# Single-residue edits to a minibinder against RecX

The target is the regulatory protein RecX from Candidatus Amoebophilus, possibly a single domain of it. The site is a mostly helical surface with adjoining loop residues, where hydrophobic side chains lie among charged and polar ones.

Target sequence: MRSSETYLIAKQKLSDYCSYQERSKAEVLSKLQTYKNLSPAEVEQIIQELIAENFLNEKRYIAAFVHGKFSIKKWGKLKIHHVLTSKHIASQLIQQALSEIPDEVYQQTIQDLIQKKLATLKTPINAAIQKKVVNYLLQKGYEYELIRENLQAILQQEKL

Starting binder, 64 residues: MPSLKEFLLEYIEEAIEDAKDKPKKKKALERLYDIAKGIEDSPENKGSFHFIFYLAALTPESEE

Predicted starting complex, target first:
């Protein structure tokens, strides 16, 4: 296949790839590497065209990732941050996106997760049960101090 | 409730015991334990303790 034909085919395919869902620059680059007739300059030019045409937008990708992981998968900010860091996304961009989660929504999510986890564990609530709850939320990526504060508040409320 | 460092060290100790039949996982967890034990229990290190917890939880549970 001629280089100019490969360029046009790759550009169209990557436009479709970005249209299907938000993509990171790294994902687009990885997909472009499957095309053997593209020079490094042509790869970079396709990426710049996708950005200019609004097919590829790093902030939009991060926002979609944060929404899907927090709102649907119930990941805490720490886990979201770690995974986005592993995708070579700058910490400043990650922090900006995470800051858009309202504090009240974040706290309510922690409380809901604690209550659901306690409901699946047998009563009475002893130290071993509390440790299992903390482990569970830490594994989902929530901050230890927030878990501890919310767990203590829930336990005190149940004593009333 | 214990400090985050204390909680983390106990978590890794239990994970090491649970991994006694998985030598690669056990060795990885022992290294994480040693790193965590050597970090001062102070506010500026909370991020390090959370990251070590993340790594310990990510360590494959089974090679089967």
């Amino acid at each position: 296949m001629r280089s100019s034909e490969t360029y046009l085919i790759a550009k169209q395919k990557l436009s479709d790839y970005c249209s299907y869902q938000e993509r990171s620059k790294a994902e687009v680059l990885s997909k472009l590497q499957t095309y053997k007739n593209l020079s490094p300059a042509e790869v970079e030019q396709i990426i710049q065209e996708l950005i200019a045409e609004n097919f590829l937008n790093e902030k939009r990708y991060i926002a979609a990732f944060v929404h899907g992981k927090f709102s649907i998968k119930k990941w805490g900010k720490l886990k979201i941050h770690h995974v986005l860091t592993s995708k070579h996304i700058a910490s400043q961009l990650i922090q900006q996106a995470l800051s858009e989660i309202p504090d009240e929504v974040y706290q309510q999510t922690i409380q809901d997760l604690i209550q659901k986890k306690l409901a699946t564990l047998k009563t009475p609530i002893n130290a071993a049960i509390q440790k299992k709850v903390v482990n569970y939320l830490l594994q989902k990526g929530y901050e230890y101090e927030l878990i501890r504060e919310n767990l203590q508040a829930i336990l005190q409320q149940e004593k009333l | 409730m214990p400090s985050l460092k204390e909680f983390l060290l106990e978590y890794i100790e239990e994970a090491i015991e649970d991994a006694k039949d998985k030598p690669k996982k056990k060795k990885a967890l022992e290294r994480l334990y040693d790193i965590a034990k050597g970090i001062e229990d102070s506010p500026e290190n909370k991020g390090s303790f959370h990251f070590i917890f993340y790594l310990a939880a990510l360590t494959p549970e089974s090679e089967e």

Binding has not been measured, and every structure and outcome described here comes from a computational prediction.

The starting binder engages the target through its N-terminus and its first and third helices. Met1 rests on target Arg148, while Pro2 and Leu4 meet target Tyr144. In the first helix, Phe7 covers target Lys131, Val134, Asn135, Leu138 and Tyr144, Tyr11 lies against Asn135, and Glu10 and Glu14 pair with Lys131. In the third helix, His50 sits by target Leu78, Glu143 and Tyr144, Phe51 and Tyr54 meet His82, Phe53 covers Leu138 and Gln139, and Ala57 touches Gln139.

Each trial makes one edit to the parent sequence, the best design so far, and is compared with it.

## Trial 1: phenylalanine 53 to isoleucine

Changing phenylalanine 53 to isoleucine makes predicted binding much weaker. The ring in the third helix spans target Leu138 and Gln139, whereas isoleucine keeps only Leu138. Binder Tyr54 gains contact with target Lys79. Hydrophobicity alone seems insufficient here, perhaps because a shorter, branched side chain cannot cover the same surface. The edit is discarded.

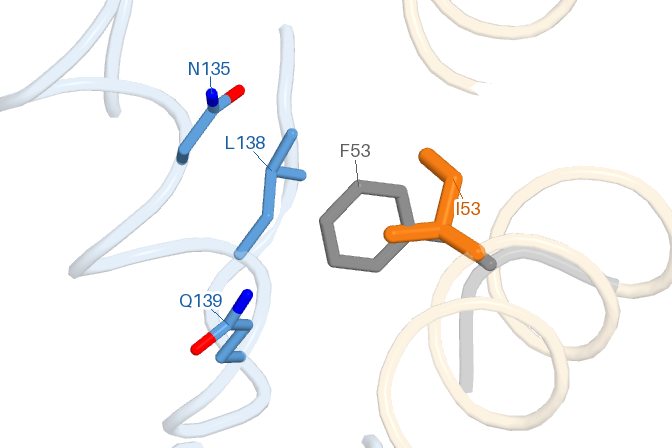
Phenylalanine 53 to isoleucine beside target Asn135, Leu138 and Gln139, with the old side chain gray, the new one orange and target residues blue. In every panel, a dashed line is a polar contact in that particular model; the text goes by what most predictions agree on, which may be fewer bonds.

## Trial 2: leucine 4 to histidine

Leucine 4 to histidine is predicted to impair binding severely. In the first helix, a nonpolar contact with target Tyr144 gives way to a hydrogen bond with target Glu145. The binder shifts, gaining polar contacts elsewhere but losing those of Met1 with target Arg148, Pro2 with Tyr144 and Phe7 with Lys131. The new bonds apparently do not repay the lost hydrophobic packing, and Leu4 stays.

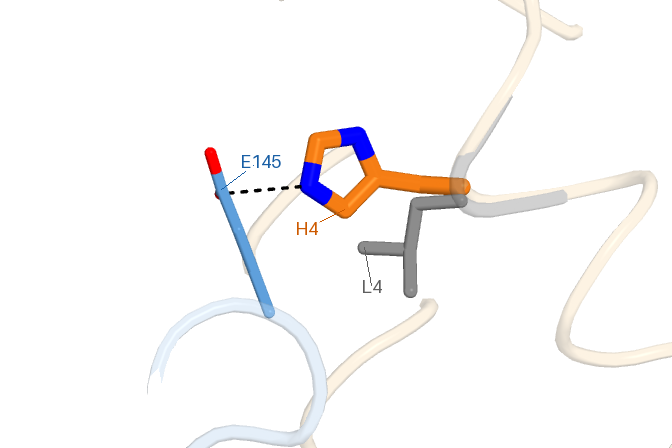
Leucine 4 to histidine near target Glu145, with the old binder overlaid on the new pose.

## Trial 3: glutamate 14 to tyrosine

With glutamate 14 changed to tyrosine, predicted binding is essentially unchanged. The salt bridge from the first helix to target Lys131 disappears, and the tyrosine finds no lasting partner. The binder shifts and loses the same Met1, Pro2 and Phe7 contacts as in trial 2, while Leu4 reaches target Glu145, Phe7 reaches Arg148 and Tyr11 hydrogen-bonds to Asn135. The salt bridge appears replaceable, but the parent sequence stands.

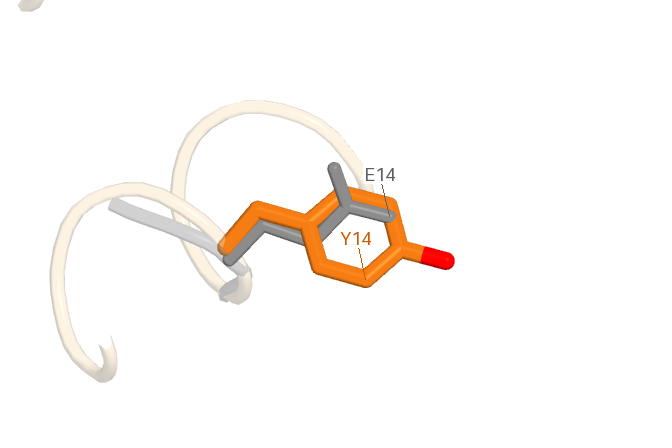
Glutamate 14 to tyrosine, with the old binder overlaid on the new pose and no target residue close enough to draw.

## Trial 4: lysine 46 to arginine

Lysine 46 to arginine is level with the parent sequence by the score. The third-helix lysine only grazes target Glu145, and arginine settles against it more fully. Both offer a positive charge to this acidic residue, which may be why the exchange matters little. Lys46 is retained.

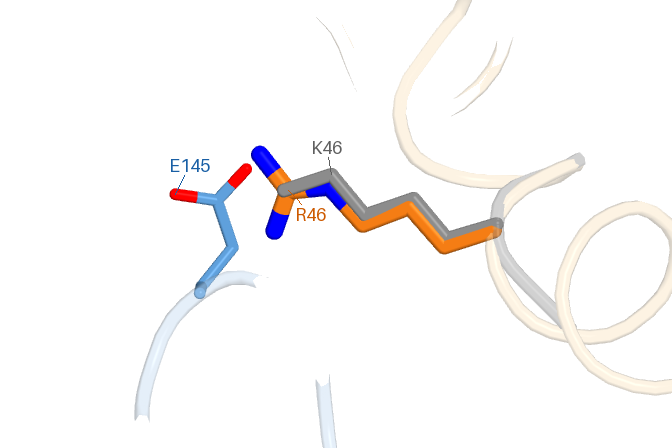
Lysine 46 to arginine beside target Glu145.

## Trial 5: serine 3 to alanine

Serine 3 to alanine has no clear effect on predicted binding. Serine, in the N-terminal loop, brushes target Tyr144, and alanine brushes both Tyr144 and Arg148. The hydroxyl seems to contribute little at this edge of the interface. The edit is not adopted.

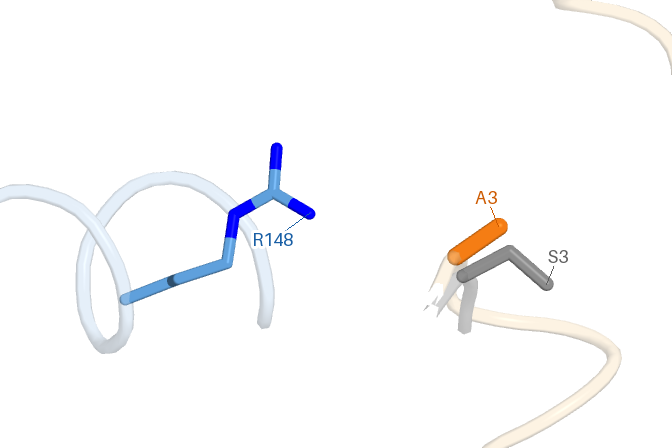
Serine 3 to alanine near target Arg148.

## Trial 6: histidine 50 to glutamine

The edit of histidine 50 to glutamine is far inferior by the score. Both side chains lie against target Leu78 and Glu143, but histidine hydrogen-bonds to the backbone of target Tyr144, and glutamine to that of Tyr142. Binder Tyr54 also picks up target Lys79. The result suggests that the exact bonding partner, or the rigid ring that presents the bond, matters. His50 remains.

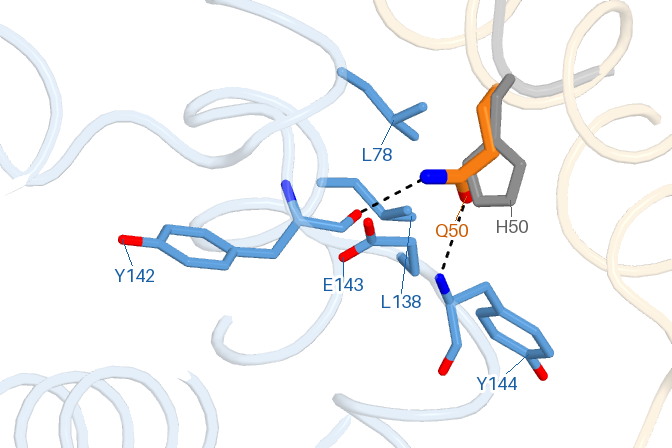
Histidine 50 to glutamine among target Leu78, Leu138, Tyr142, Glu143 and Tyr144.

## Trial 7: leucine 4 to asparagine

Predicted binding is weaker when leucine 4 becomes asparagine. The small amide leaves target Tyr144 and only skims Glu145. The binder shifts, so that Tyr11 engages target Asn135 and Leu138 and Lys46 pairs with Glu145, while Met1, Pro2 and Phe7 lose contacts as in trial 2. A similar shift is harmless in trial 3, so the loss of the nonpolar leucine is the likelier cause. The parent sequence is kept.

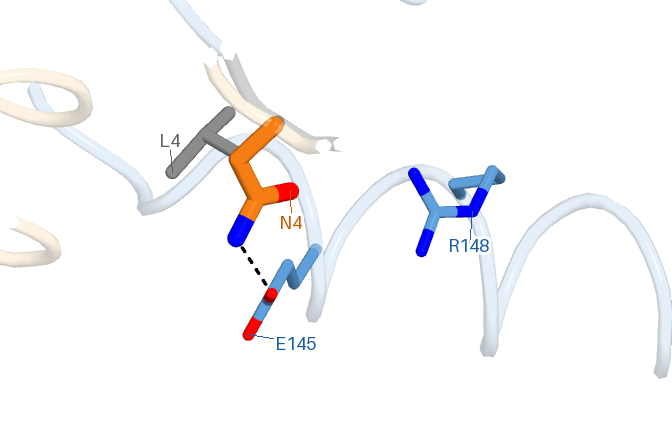
Leucine 4 to asparagine near target Glu145 and Arg148, with the old binder overlaid on the new pose.

## Trial 8: methionine 1 to glycine

Methionine 1 to glycine leaves predicted binding about the same. Without a side chain, the terminal residue keeps only a faint contact with target Arg148, and binder Lys46 forms a salt bridge with target Glu145. The methionine contact is either minor or offset by that bridge. The edit is not carried forward.

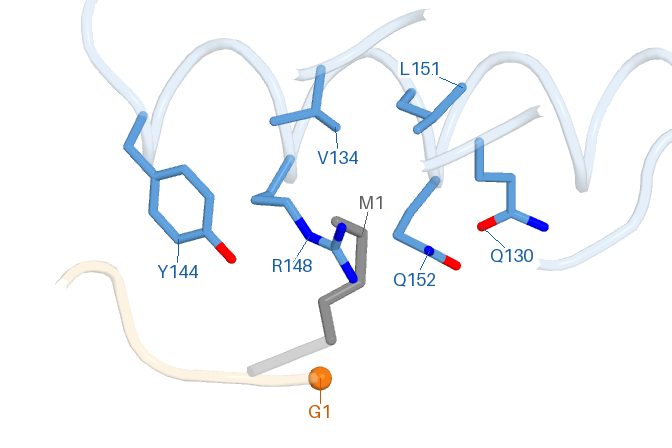
Methionine 1 to glycine near target Val134, Tyr144, Arg148 and Leu151.

## Trial 9: tyrosine 11 to lysine

Tyrosine 11 to lysine is predicted to impair binding. Both side chains reach from the first helix to target Asn135, so the contacts do not explain the difference. Lysine may offer a poorer packing surface than a ring, and it brings a positive charge near target Lys131. Tyr11 stays.

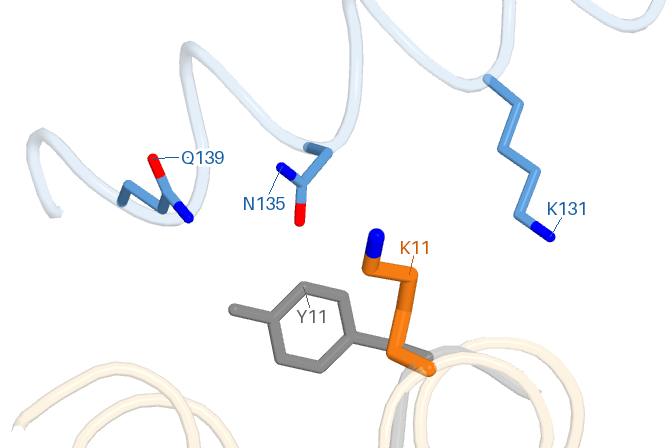
Tyrosine 11 to lysine beside target Lys131, Asn135 and Gln139.

## Trial 10: phenylalanine 53 to glutamine

Replacing phenylalanine 53 with glutamine gives a design that is inferior by the score. Glutamine keeps target Leu138, loses Gln139 and hydrogen-bonds to the backbone of Tyr142 and Tyr144. As the binder shifts, Lys46 and His50 bond to target Glu145 and Tyr11 meets Leu138, but Pro2 releases Tyr144 and Phe7 leaves Lys131 and Asn135. The added polar bonds may partly compensate for the ring, since the penalty is smaller than with isoleucine. The edit is rejected.

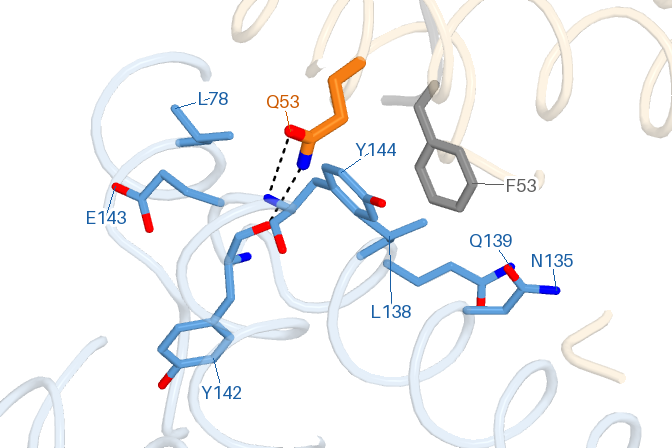
Phenylalanine 53 to glutamine among target Leu138, Gln139, Tyr142 and Tyr144.

## Trial 11: phenylalanine 51 to serine

Phenylalanine 51 to serine yields weaker predicted binding. The third-helix ring rests against target His82, and serine makes no persistent contact with the target. Although binder Tyr54 gains target Lys79, the loss of ring-to-ring packing probably outweighs it. Phe51 is retained.

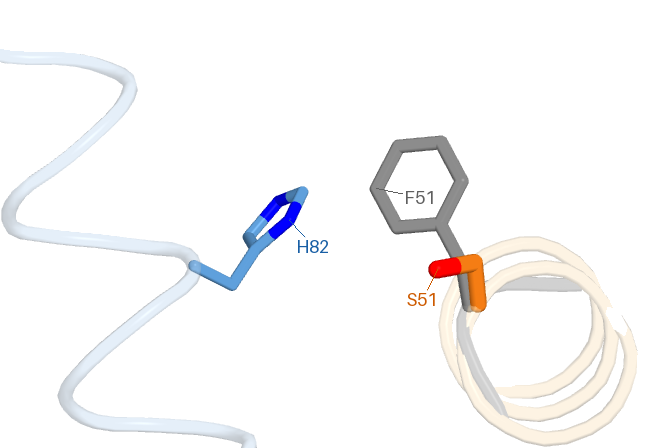
Phenylalanine 51 to serine beside target His82.

## Trial 12: histidine 50 to leucine

Histidine 50 to leucine is predicted to impair binding greatly. The binder can no longer be placed reliably, so its new contacts cannot be read. Leucine could suit target Leu78 chemically, but its side chain cannot hydrogen-bond to the Tyr144 backbone, a plausible reason for the loss. The parent sequence stands.

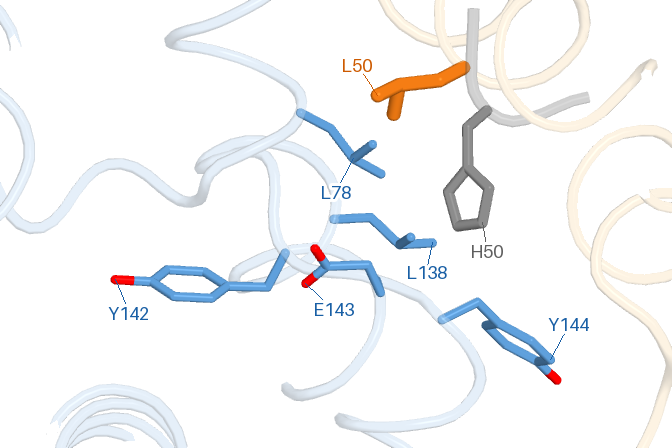
Histidine 50 to leucine near target Leu78, Glu143 and Tyr144.

## Trial 13: histidine 50 to isoleucine

With histidine 50 changed to isoleucine, predicted binding is far weaker. The binder's position is again uncertain. Glutamine, leucine and isoleucine all fare poorly here, which suggests that this part of the target needs a flat ring and a precisely placed hydrogen bond together. His50 is kept.

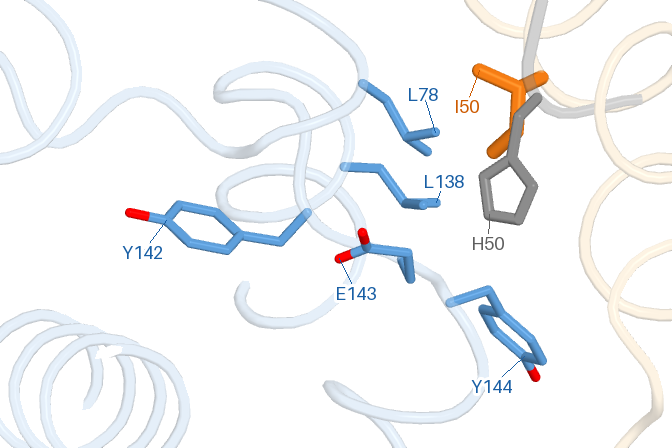
Histidine 50 to isoleucine near target Leu78, Glu143 and Tyr144.

## Trial 14: phenylalanine 53 to asparagine

Phenylalanine 53 to asparagine is markedly inferior by the score. Asparagine holds neither target Leu138 nor Gln139. The binder moves, with Leu4 reaching target Leu138 and Tyr11 engaging Lys131 and Asn135, while His50 loses Leu78, Glu143 and its bond to Tyr144. Asparagine is probably too short to replace the ring's packing or make glutamine's backbone bonds. The edit is dropped.

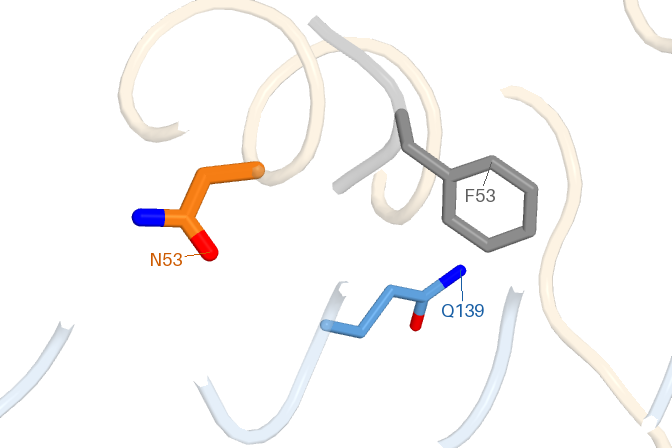
Phenylalanine 53 to asparagine near target Gln139, with the old binder overlaid on the new pose.

## Trial 15: proline 60 to isoleucine

Proline 60 to isoleucine is predicted to improve binding. Neither residue makes sustained contact with the target, so the gain has no direct explanation at the interface. Proline lacks the backbone hydrogen that helices use for bonding, and replacing it may steady the end of the third helix. This design becomes the parent sequence.

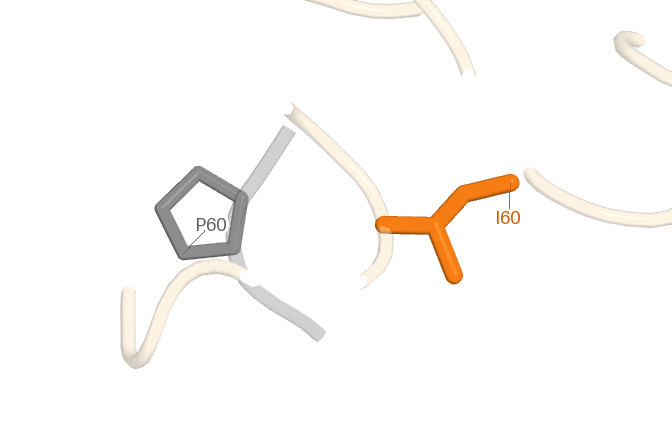
Proline 60 to isoleucine, with the old binder overlaid on the new pose and no target residue close enough to draw.

## Trial 16: lysine 46 to arginine

Lysine 46 to arginine, now alongside Ile60, makes no appreciable difference to predicted binding. As before, arginine turns a glancing contact with target Glu145 into a closer one, and either basic side chain appears adequate. Lys46 stays.

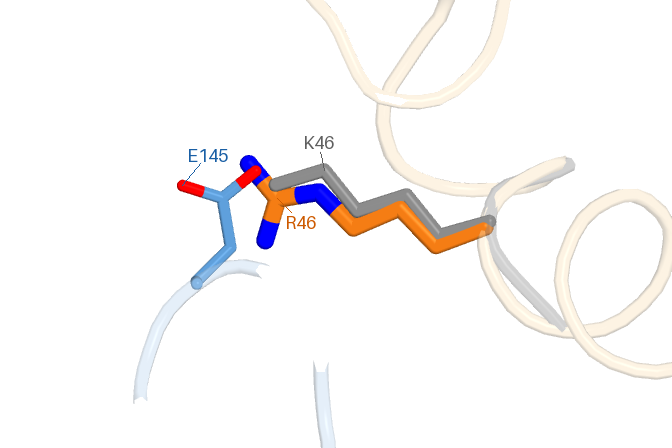
Lysine 46 to arginine next to target Glu145.

## Trial 17: phenylalanine 7 to glutamate

Predicted binding is stronger when phenylalanine 7 becomes glutamate. The ring's broad contact with target Lys131, Val134, Asn135 and Leu138 is lost. Glutamate stays against target Tyr144, hydrogen-bonds to it and forms a salt bridge with Arg148. The binder shifts, bringing Leu4 onto target Glu145 and Tyr11 onto Leu138, with a hydrogen bond from Tyr11 to Asn135. Met1 releases target Arg148, Pro2 releases Tyr144 and Glu10 leaves Lys131.

The carboxylate complements both a tyrosine hydroxyl and an arginine, which probably accounts for the gain, helped by Tyr11 covering some of the vacated surface. The edit is carried forward.

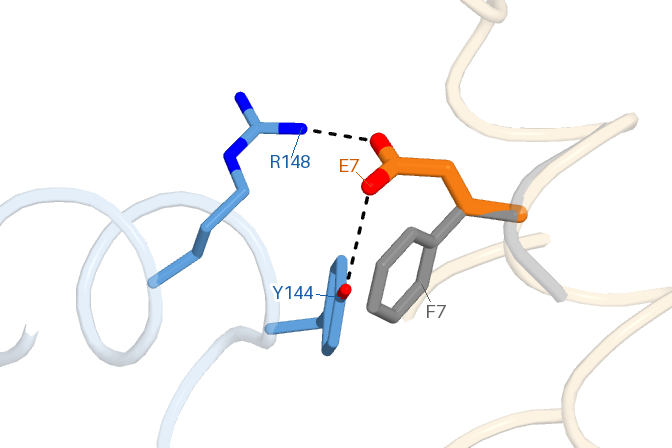
Phenylalanine 7 to glutamate beside target Tyr144 and Arg148, with the old binder overlaid on the new pose.

## The resulting design

The best design combines proline 60 to isoleucine with phenylalanine 7 to glutamate. Its predicted binding is much stronger than that of the starting binder, and its interface is modelled with confidence.

Final binder: MPSLKEELLEYIEEAIEDAKDKPKKKKALERLYDIAKGIEDSPENKGSFHFIFYLAALTIESEE

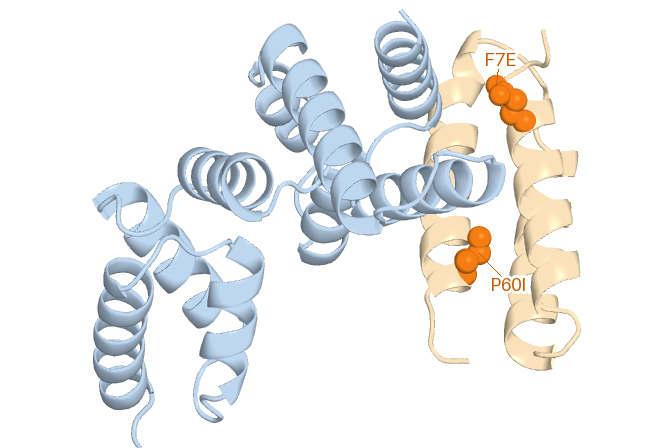
The final complex, with the target pale blue, the binder pale orange and side chains that differ from the start as orange spheres.

## What the predictions favor

The predictions favor a third helix anchored by rings. Binder position 50 prefers histidine, lying against target Leu78 and bonding to the Tyr144 backbone. Position 53 prefers phenylalanine, which covers target Leu138 and Tyr144 in the final model, and position 51 prefers phenylalanine against target His82. Binder Tyr54 spreads from target Leu78 to Gly141, and Ala57, Leu58 and Glu61 surround target Gln139, though none of these binder residues is tested.

In the first helix, the favored residues are a nonpolar leucine at position 4, glutamate at 7 facing target Tyr144 and Arg148, and tyrosine at 11 over target Asn135 and Leu138. Lysine and arginine serve equally at position 46, opposite target Glu145, while positions 1, 3 and 14 tolerate the edits tried.

The predictions argue against amide or aliphatic replacements at positions 50 and 53, polar residues at 4, lysine at 11, serine at 51 and proline at 60. A new hydrogen bond does not reliably make up for lost packing, and the one polar substitution that helps places a charge beside complementary target groups.